Student: The target, a MerR family transcriptional regulator from Rhodocyclales, carries a glutamate on a loop just past a hydrophobic stretch of helix. How does a 64-residue minibinder meet it?

Target: MTSLPTYGFDELCALVELPARTVRYYIQMGLVDRPDGLNRGAKYTTRHVEQLLSIVKWQGAGLSLERIRELLYGNVETVPPKRQVPGSIEVWSRLLVASGIELNVEAGASGLSPEELRTFFTKVLGAYQEAKNIKGEGSGDE

Starting binder: SPLPGETELEYSWRRLSNLMADMPQDLLEEMARSPSPDVARRMERLGRIKAKIAERFKEAFAAQ

Predicted structure:
């Protein structure tokens, strides 16, 4: 029974670096859950932090609050344009090329069949090895 | 959902850590396409936020 971090309202605002009026606005809009308890020194949890950070992330990606609301409370009957908006279900393969180098491929959006993706990745691995082996050629200038 | 044997504190940290790991990716992509001082400032803000959250969880884990 480990206690989870909890926050007072001012503490929450400072944590995520948002003005108090902005956080209240998000709660009033239903973008962020109301705190537990009524009129008792409201307590906020990690879930509230997650919601606020998701909003910060999506606004940083250029989405309007109206679009963010749709993503948070998304009506599954509304099909948004494919713009990598938060809240959509996306399947990404993370394909390791080398230490510190990876290829991220979104399934279904790449236009590649599974076999084509495999062939593509094999060629990427080969290109990496060729690039890594350049210094083995030595300096053959005339 | 929590993994087998995972405490609620560990699960909360894992969820939040994953979200915070995703946050700079959009900014890095934007910086590669259209670098600006504004993108740099937003990266610094995310760094400060991540550090403060990590410290709160570090304290919570130490209190176990």
């Amino acid at each position: 029974m480990t206690s989870l971090p909890t926050y007072g309202f001012d503490e929450l605002c400072a944590l995520v670096e948002l003005p108090a009026r902005t956080v209240r606005y998000y709660i009033q809009m239903g973008l962020v859950d109301r705190p537990d308890g009524l009129n008792r020194g409201a307590k906020y949890t990690t879930r509230h932090v997650e919601q606020l950070l998701s909003i910060v992330k999506w606004q940083g990606a250029g989405l309007s609050l109206e679009r963010i609301r749709e993503l948070l409370y998304g009506n599954v009957e509304t099909v948004p344009p494919k713009r990598q908006v938060p809240g959509s279900i996306e399947v990404w393969s993370r394909l390791l090329v080398a230490s510190g180098i990876e290829l991220n491929v979104e399934a279904g959006a790449s236009g590649l069949s599974p076999e084509e993706l495999r062939t593509f990745f094999t060629k990427v691995l080969g290109a990496y090895q060729e690039a890594k082996n350049i210094k083995g050629e030595g300096s053959g200038d005339e | 959902s929590p993994l087998p044997g995972e405490t609620e504190l560990e699960y909360s940290w894992r969820r939040l850590s994953n979200l915070m790991a995703d946050m700079p990716q959009d900014l890095l992509e934007e910086m590669a396409r259209s670098p600006s001082p504004d993108v740099a400032r937003r990266m610094e803000r995310l760094g400060r936020i991540k550090a403060k959250i990590a410290e709160r969880f570090k304290e919570a884990f130490a209190a176990q």

Tutor: That is the target's E17, met by R45, R48 and K52 on the binder's second helix. The binder's first helix lies along the target's T46, V49, E50 and L53. All structures and outcomes here are model predictions rather than laboratory measurements.

Student: What does R45→E do to the binder?

Tutor: It is predicted to diminish binding. The arginine rests against the target's E17 and hydrogen-bonds to the backbone there and at V16. Glutamate loses those contacts and brings a negative charge near E17, probably causing repulsion.

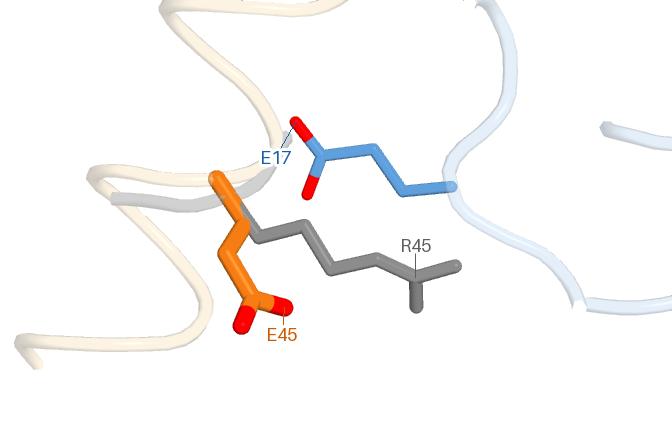
R45→E beside the target's E17, with the old side chain gray, the new one orange and the target blue. Each close-up shows one of several predicted models, with close polar atoms joined by dashes; only those that persist from model to model count as bonds in the text.

Student: And R48→K, a turn along that helix?

Tutor: Computed binding goes down. Arginine forms a salt bridge with the target's E17, while lysine finds no lasting partner. The charge is unchanged, so arginine's reach and broad tip seem to matter.

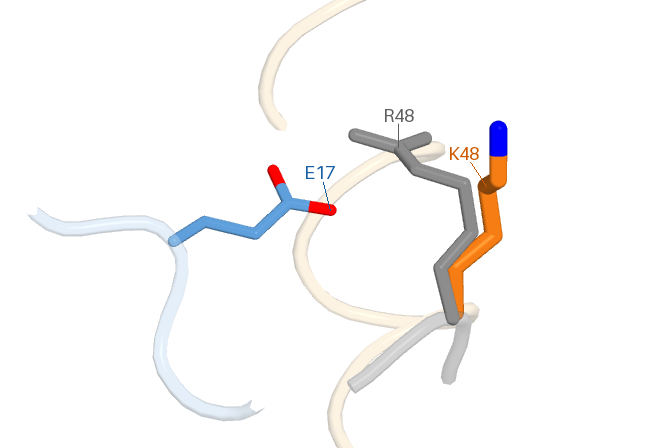
R48→K near the target's E17.

Student: What about R45→V?

Tutor: It is predicted to be harmless, with no clear gain. Valine gives up the backbone hydrogen bonds but still touches the target's E17. That suggests glutamate's trouble at this position is mainly its charge.

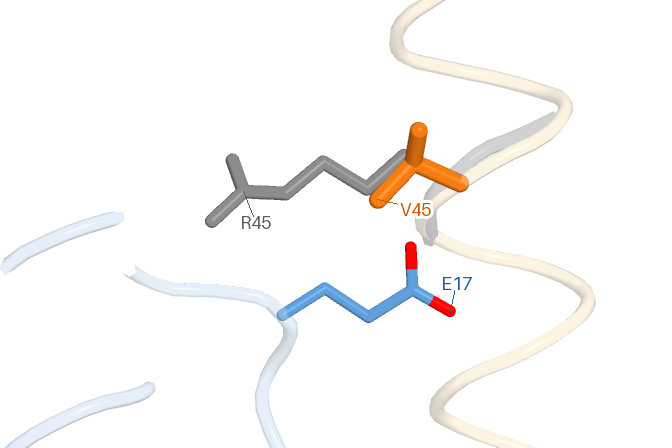
R45→V beside the target's E17.

Student: How does K50→Y fare, also in the second helix?

Tutor: It is predicted to boost binding. Lysine has no stable contact, whereas the tyrosine ring lies against the target's L53, plausibly covering greasy surface. The binder also shifts, and the backbone of its L19 and D22 hydrogen-bonds to the target's K57. This mutant becomes the parent sequence, the basis for further substitutions.

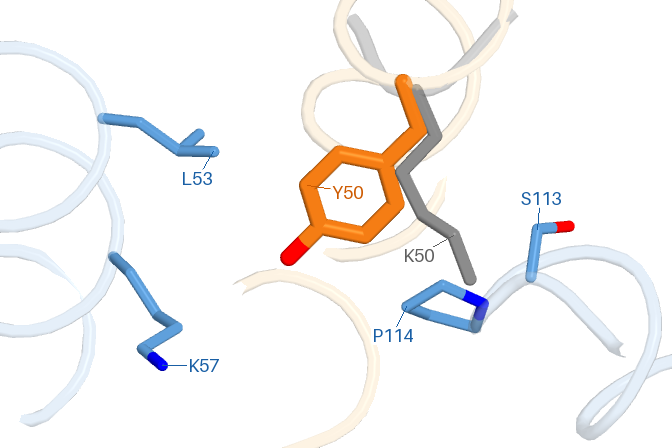
K50→Y with the target's L53 and K57.

Student: What happens with P24→Y, in the first helix?

Tutor: Computed binding goes up sharply, and the tyrosine is kept. Proline touches the target's W58, yet tyrosine holds no steady contact, so the benefit looks indirect. Removing proline may let the helix settle differently. In the new pose, the binder's L16 and M20 meet the target's V49 and L53 respectively, and its D22 forms a salt bridge with the target's K57.

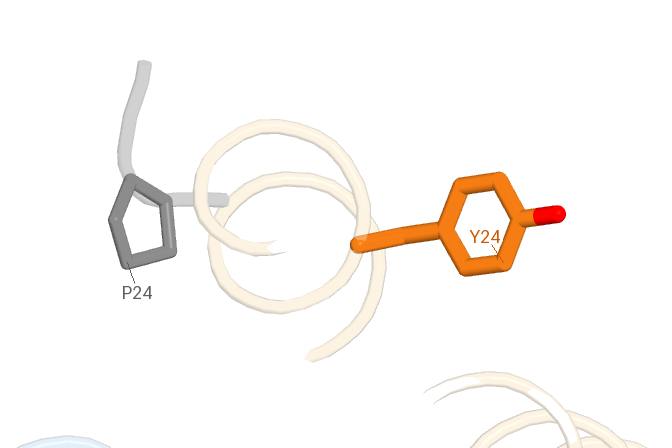
P24→Y, with no target residue near enough to draw.

Student: And L19→Y, in the same helix?

Tutor: That mutant is expected to be a much weaker binder. Leucine sits against the target's E50 and L53. Tyrosine leaves both and hydrogen-bonds to the target's S54, while the binder's D22 loses its salt bridge. The ring is probably too bulky for leucine's spot.

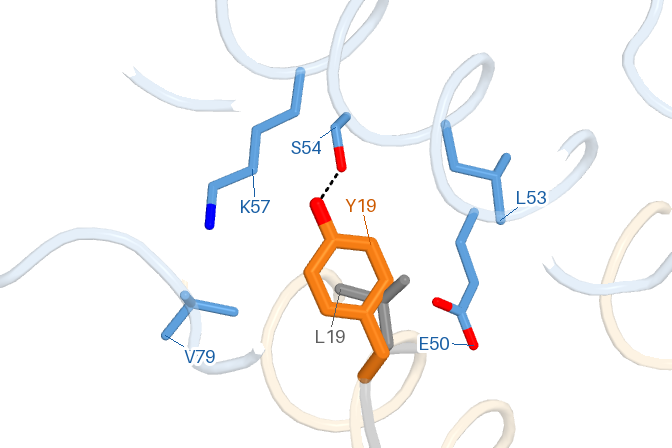
L19→Y among the target's E50, L53, S54 and K57.

Student: What about R56→M + F57→R, late in the second helix?

Tutor: The pair underperforms in silico. Methionine keeps contact with the target's Y7 and adds L15, but forfeits the salt bridge to E11. Arginine abandons phenylalanine's place against the target's P5 and T46. Losing that aromatic packing is a plausible cause, though the substitutions aren't separated.

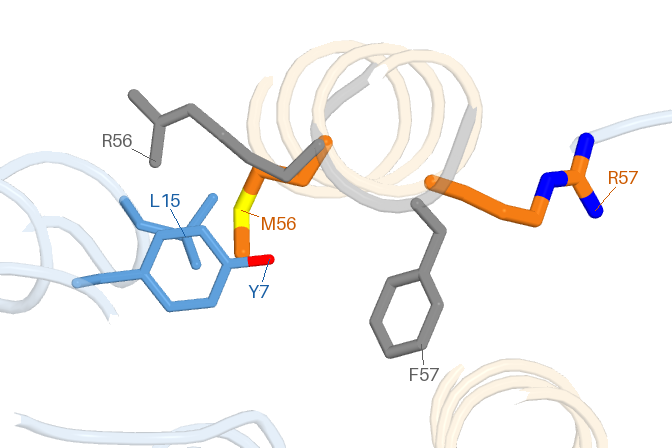
R56→M + F57→R near the target's Y7 and L15.

Student: Does S17→T in the first helix change anything?

Tutor: Computed binding stays about level. Neither side chain engages the target consistently, so an extra methyl group has little to act on.

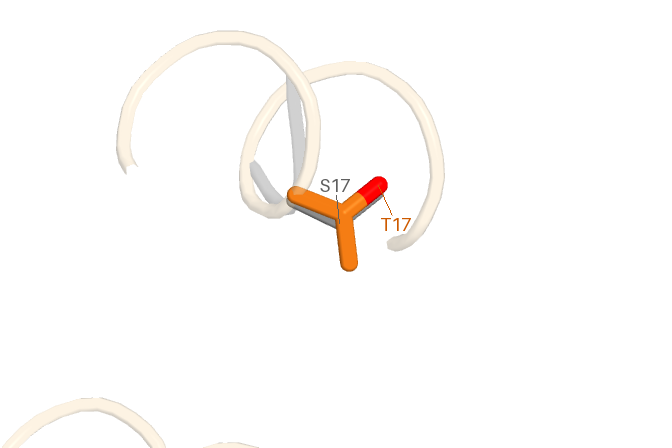
S17→T, with no target residue within drawing range.

Student: How about M23→Q + R42→T, one in each helix?

Tutor: Together they are predicted to be harmful. Methionine lies across the target's L53, V56 and K57. Glutamine hydrogen-bonds to that L53's backbone but loses V56. Threonine touches the target's G60, where arginine has no regular partner. A polar amide may suit the greasy patch poorly, but either substitution could be responsible.

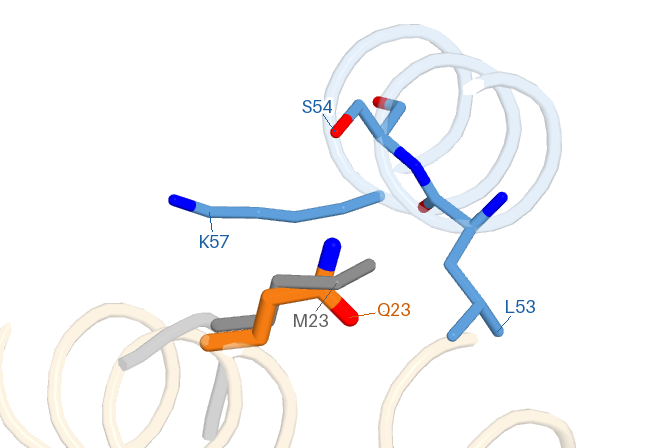
M23→Q with the target's L53, S54 and K57.

Student: And R42→Y + I53→M?

Tutor: Computed binding goes down steeply. Tyrosine gains the target's V56, and methionine extends isoleucine's contact with the target's L15 to Y7 and V49. Meanwhile the binder shifts, and its L16 leaves the target's V49 and E50. The new contacts may come at the expense of a better fit, with neither substitution singled out.

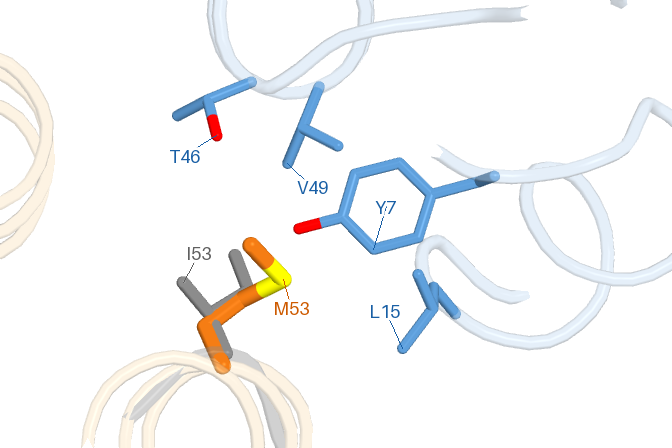
I53→M amid the target's Y7, L15, T46 and V49.

Student: What does L16→Y + I53→L do?

Tutor: It underperforms badly in silico. The binder's L16 nestles against the target's T46, V49 and E50, whereas tyrosine only grazes E50 and L53. The new leucine keeps the target's L15 and adds Y7. The ring probably fits poorly, although both mutants that replace the binder's I53 suffer, so that change may contribute.

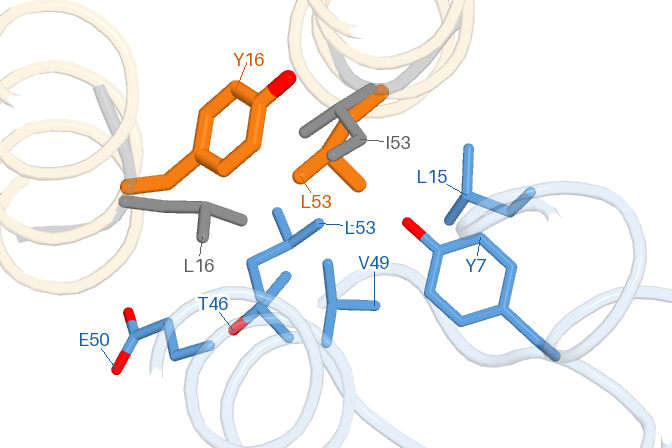
L16→Y + I53→L with the target's Y7, L15, T46, V49, E50 and L53.

Student: What about M20→L + R56→S?

Tutor: This mutant outperforms the parent sequence in silico and replaces it. Leucine keeps methionine's contact with the target's L53. Serine surrenders the salt bridge to the target's E11, but stays against Y7 and hydrogen-bonds to it. With the shifted pose, the binder's S12 hydrogen-bonds to the target's T46, and its R15 reaches the target's E77 and V79. Better seating may explain the gain, which belongs to the pair.

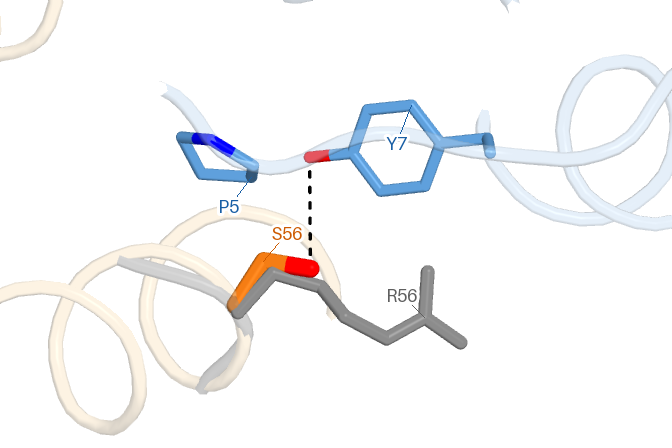
R56→S beside the target's P5 and Y7.

Student: How does Q25→Y fare, in the first helix?

Tutor: It is predicted to be neutral. Glutamine leans on the target's R83, and tyrosine has no persistent contact, so that touch appears dispensable.

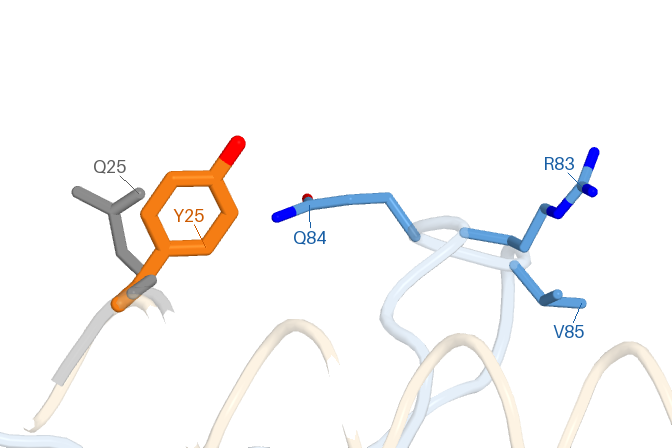
Q25→Y near the target's R83, Q84 and V85.

Student: And P4→R + S12→L, toward the binder's N-terminus?

Tutor: Computed binding hardly moves. Position 4, in a loop, stays free of the target either way. Leucine trades serine's hydrogen bond with the target's T46 for packing against its L4, perhaps an even exchange.

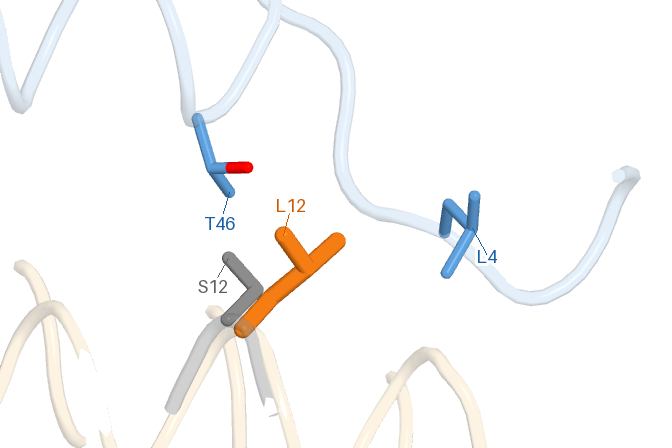
S12→L with the target's L4 and T46.

Student: What does L20→V do?

Tutor: The substitution is predicted to be harmless, without improving anything. The shorter valine only brushes the target's L53, but the binder's I49 now contacts that residue and may compensate.

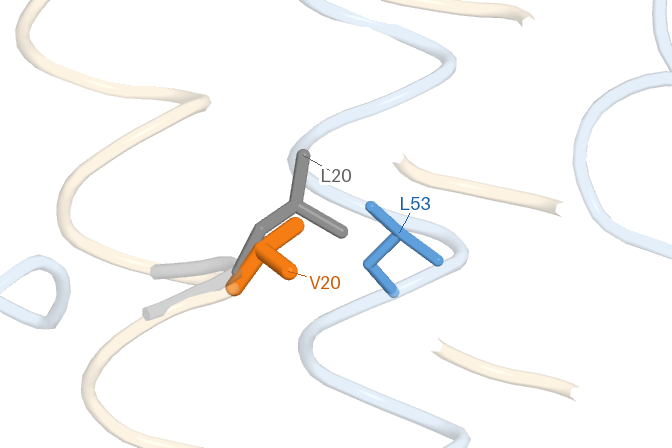
L20→V beside the target's L53.

Student: And N18→R, in the first helix?

Tutor: It performs on a par with the parent sequence in silico. Asparagine skims the target's loop from V79 to K82, and arginine finds no firm hold. The binder's R15 loses that loop's V79 and E77, while its D26 replaces D22 in pairing with the target's K57. These contacts seem able to rearrange at little cost.

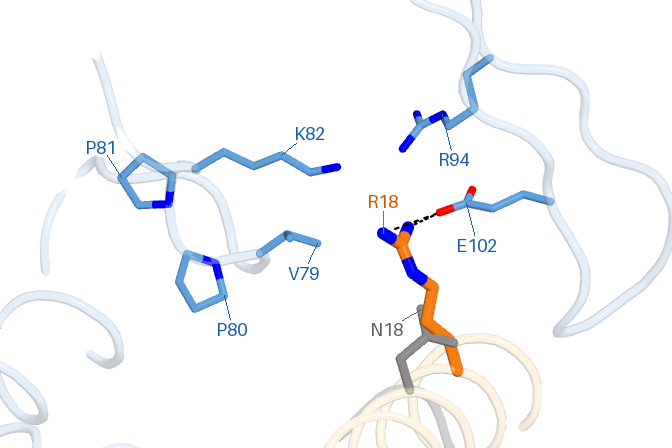
N18→R near the target's V79, P80, P81 and K82.

Student: Which design comes out best overall?

Tutor: The one carrying K50→Y + P24→Y + M20→L + R56→S. It is expected to be a far stronger binder than the starting design, and its interface is modelled with confidence. Neither new tyrosine holds a steady target contact in it, so they may act through the binder's shape.

Final binder: SPLPGETELEYSWRRLSNLLADMYQDLLEEMARSPSPDVARRMERLGRIYAKIAESFKEAFAAQ

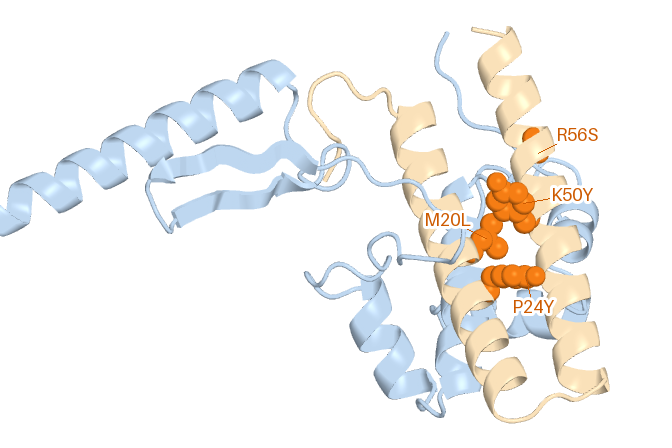
The final complex, with the target pale blue, the binder pale orange and the substituted side chains as orange spheres.

Student: So what does this target want from a binder?

Tutor: The predictions favor aliphatic side chains against the target's V49, E50 and L53, especially leucine at binder positions 16 and 19, with leucine or valine at 20. Mutants with tyrosine at 16 or 19 fare much worse. They also favor keeping the binder's M23 by the target's K57, I53 on its L15, and F57 on its P5 and T46, though that evidence comes from paired substitutions. Serine at 56 suits the target's Y7, again as part of a pair.

Around this core, the modelled charges are complementary. The binder's R48 and K52 face the target's E17, its R15 meets E50 and E77, and its D22, D26 and E29 face the target's basic K57 and R83 region. The predictions favor arginine over lysine at binder position 48 and tyrosine over proline at 24, and they disfavor a negative charge at 45, next to the target's E17.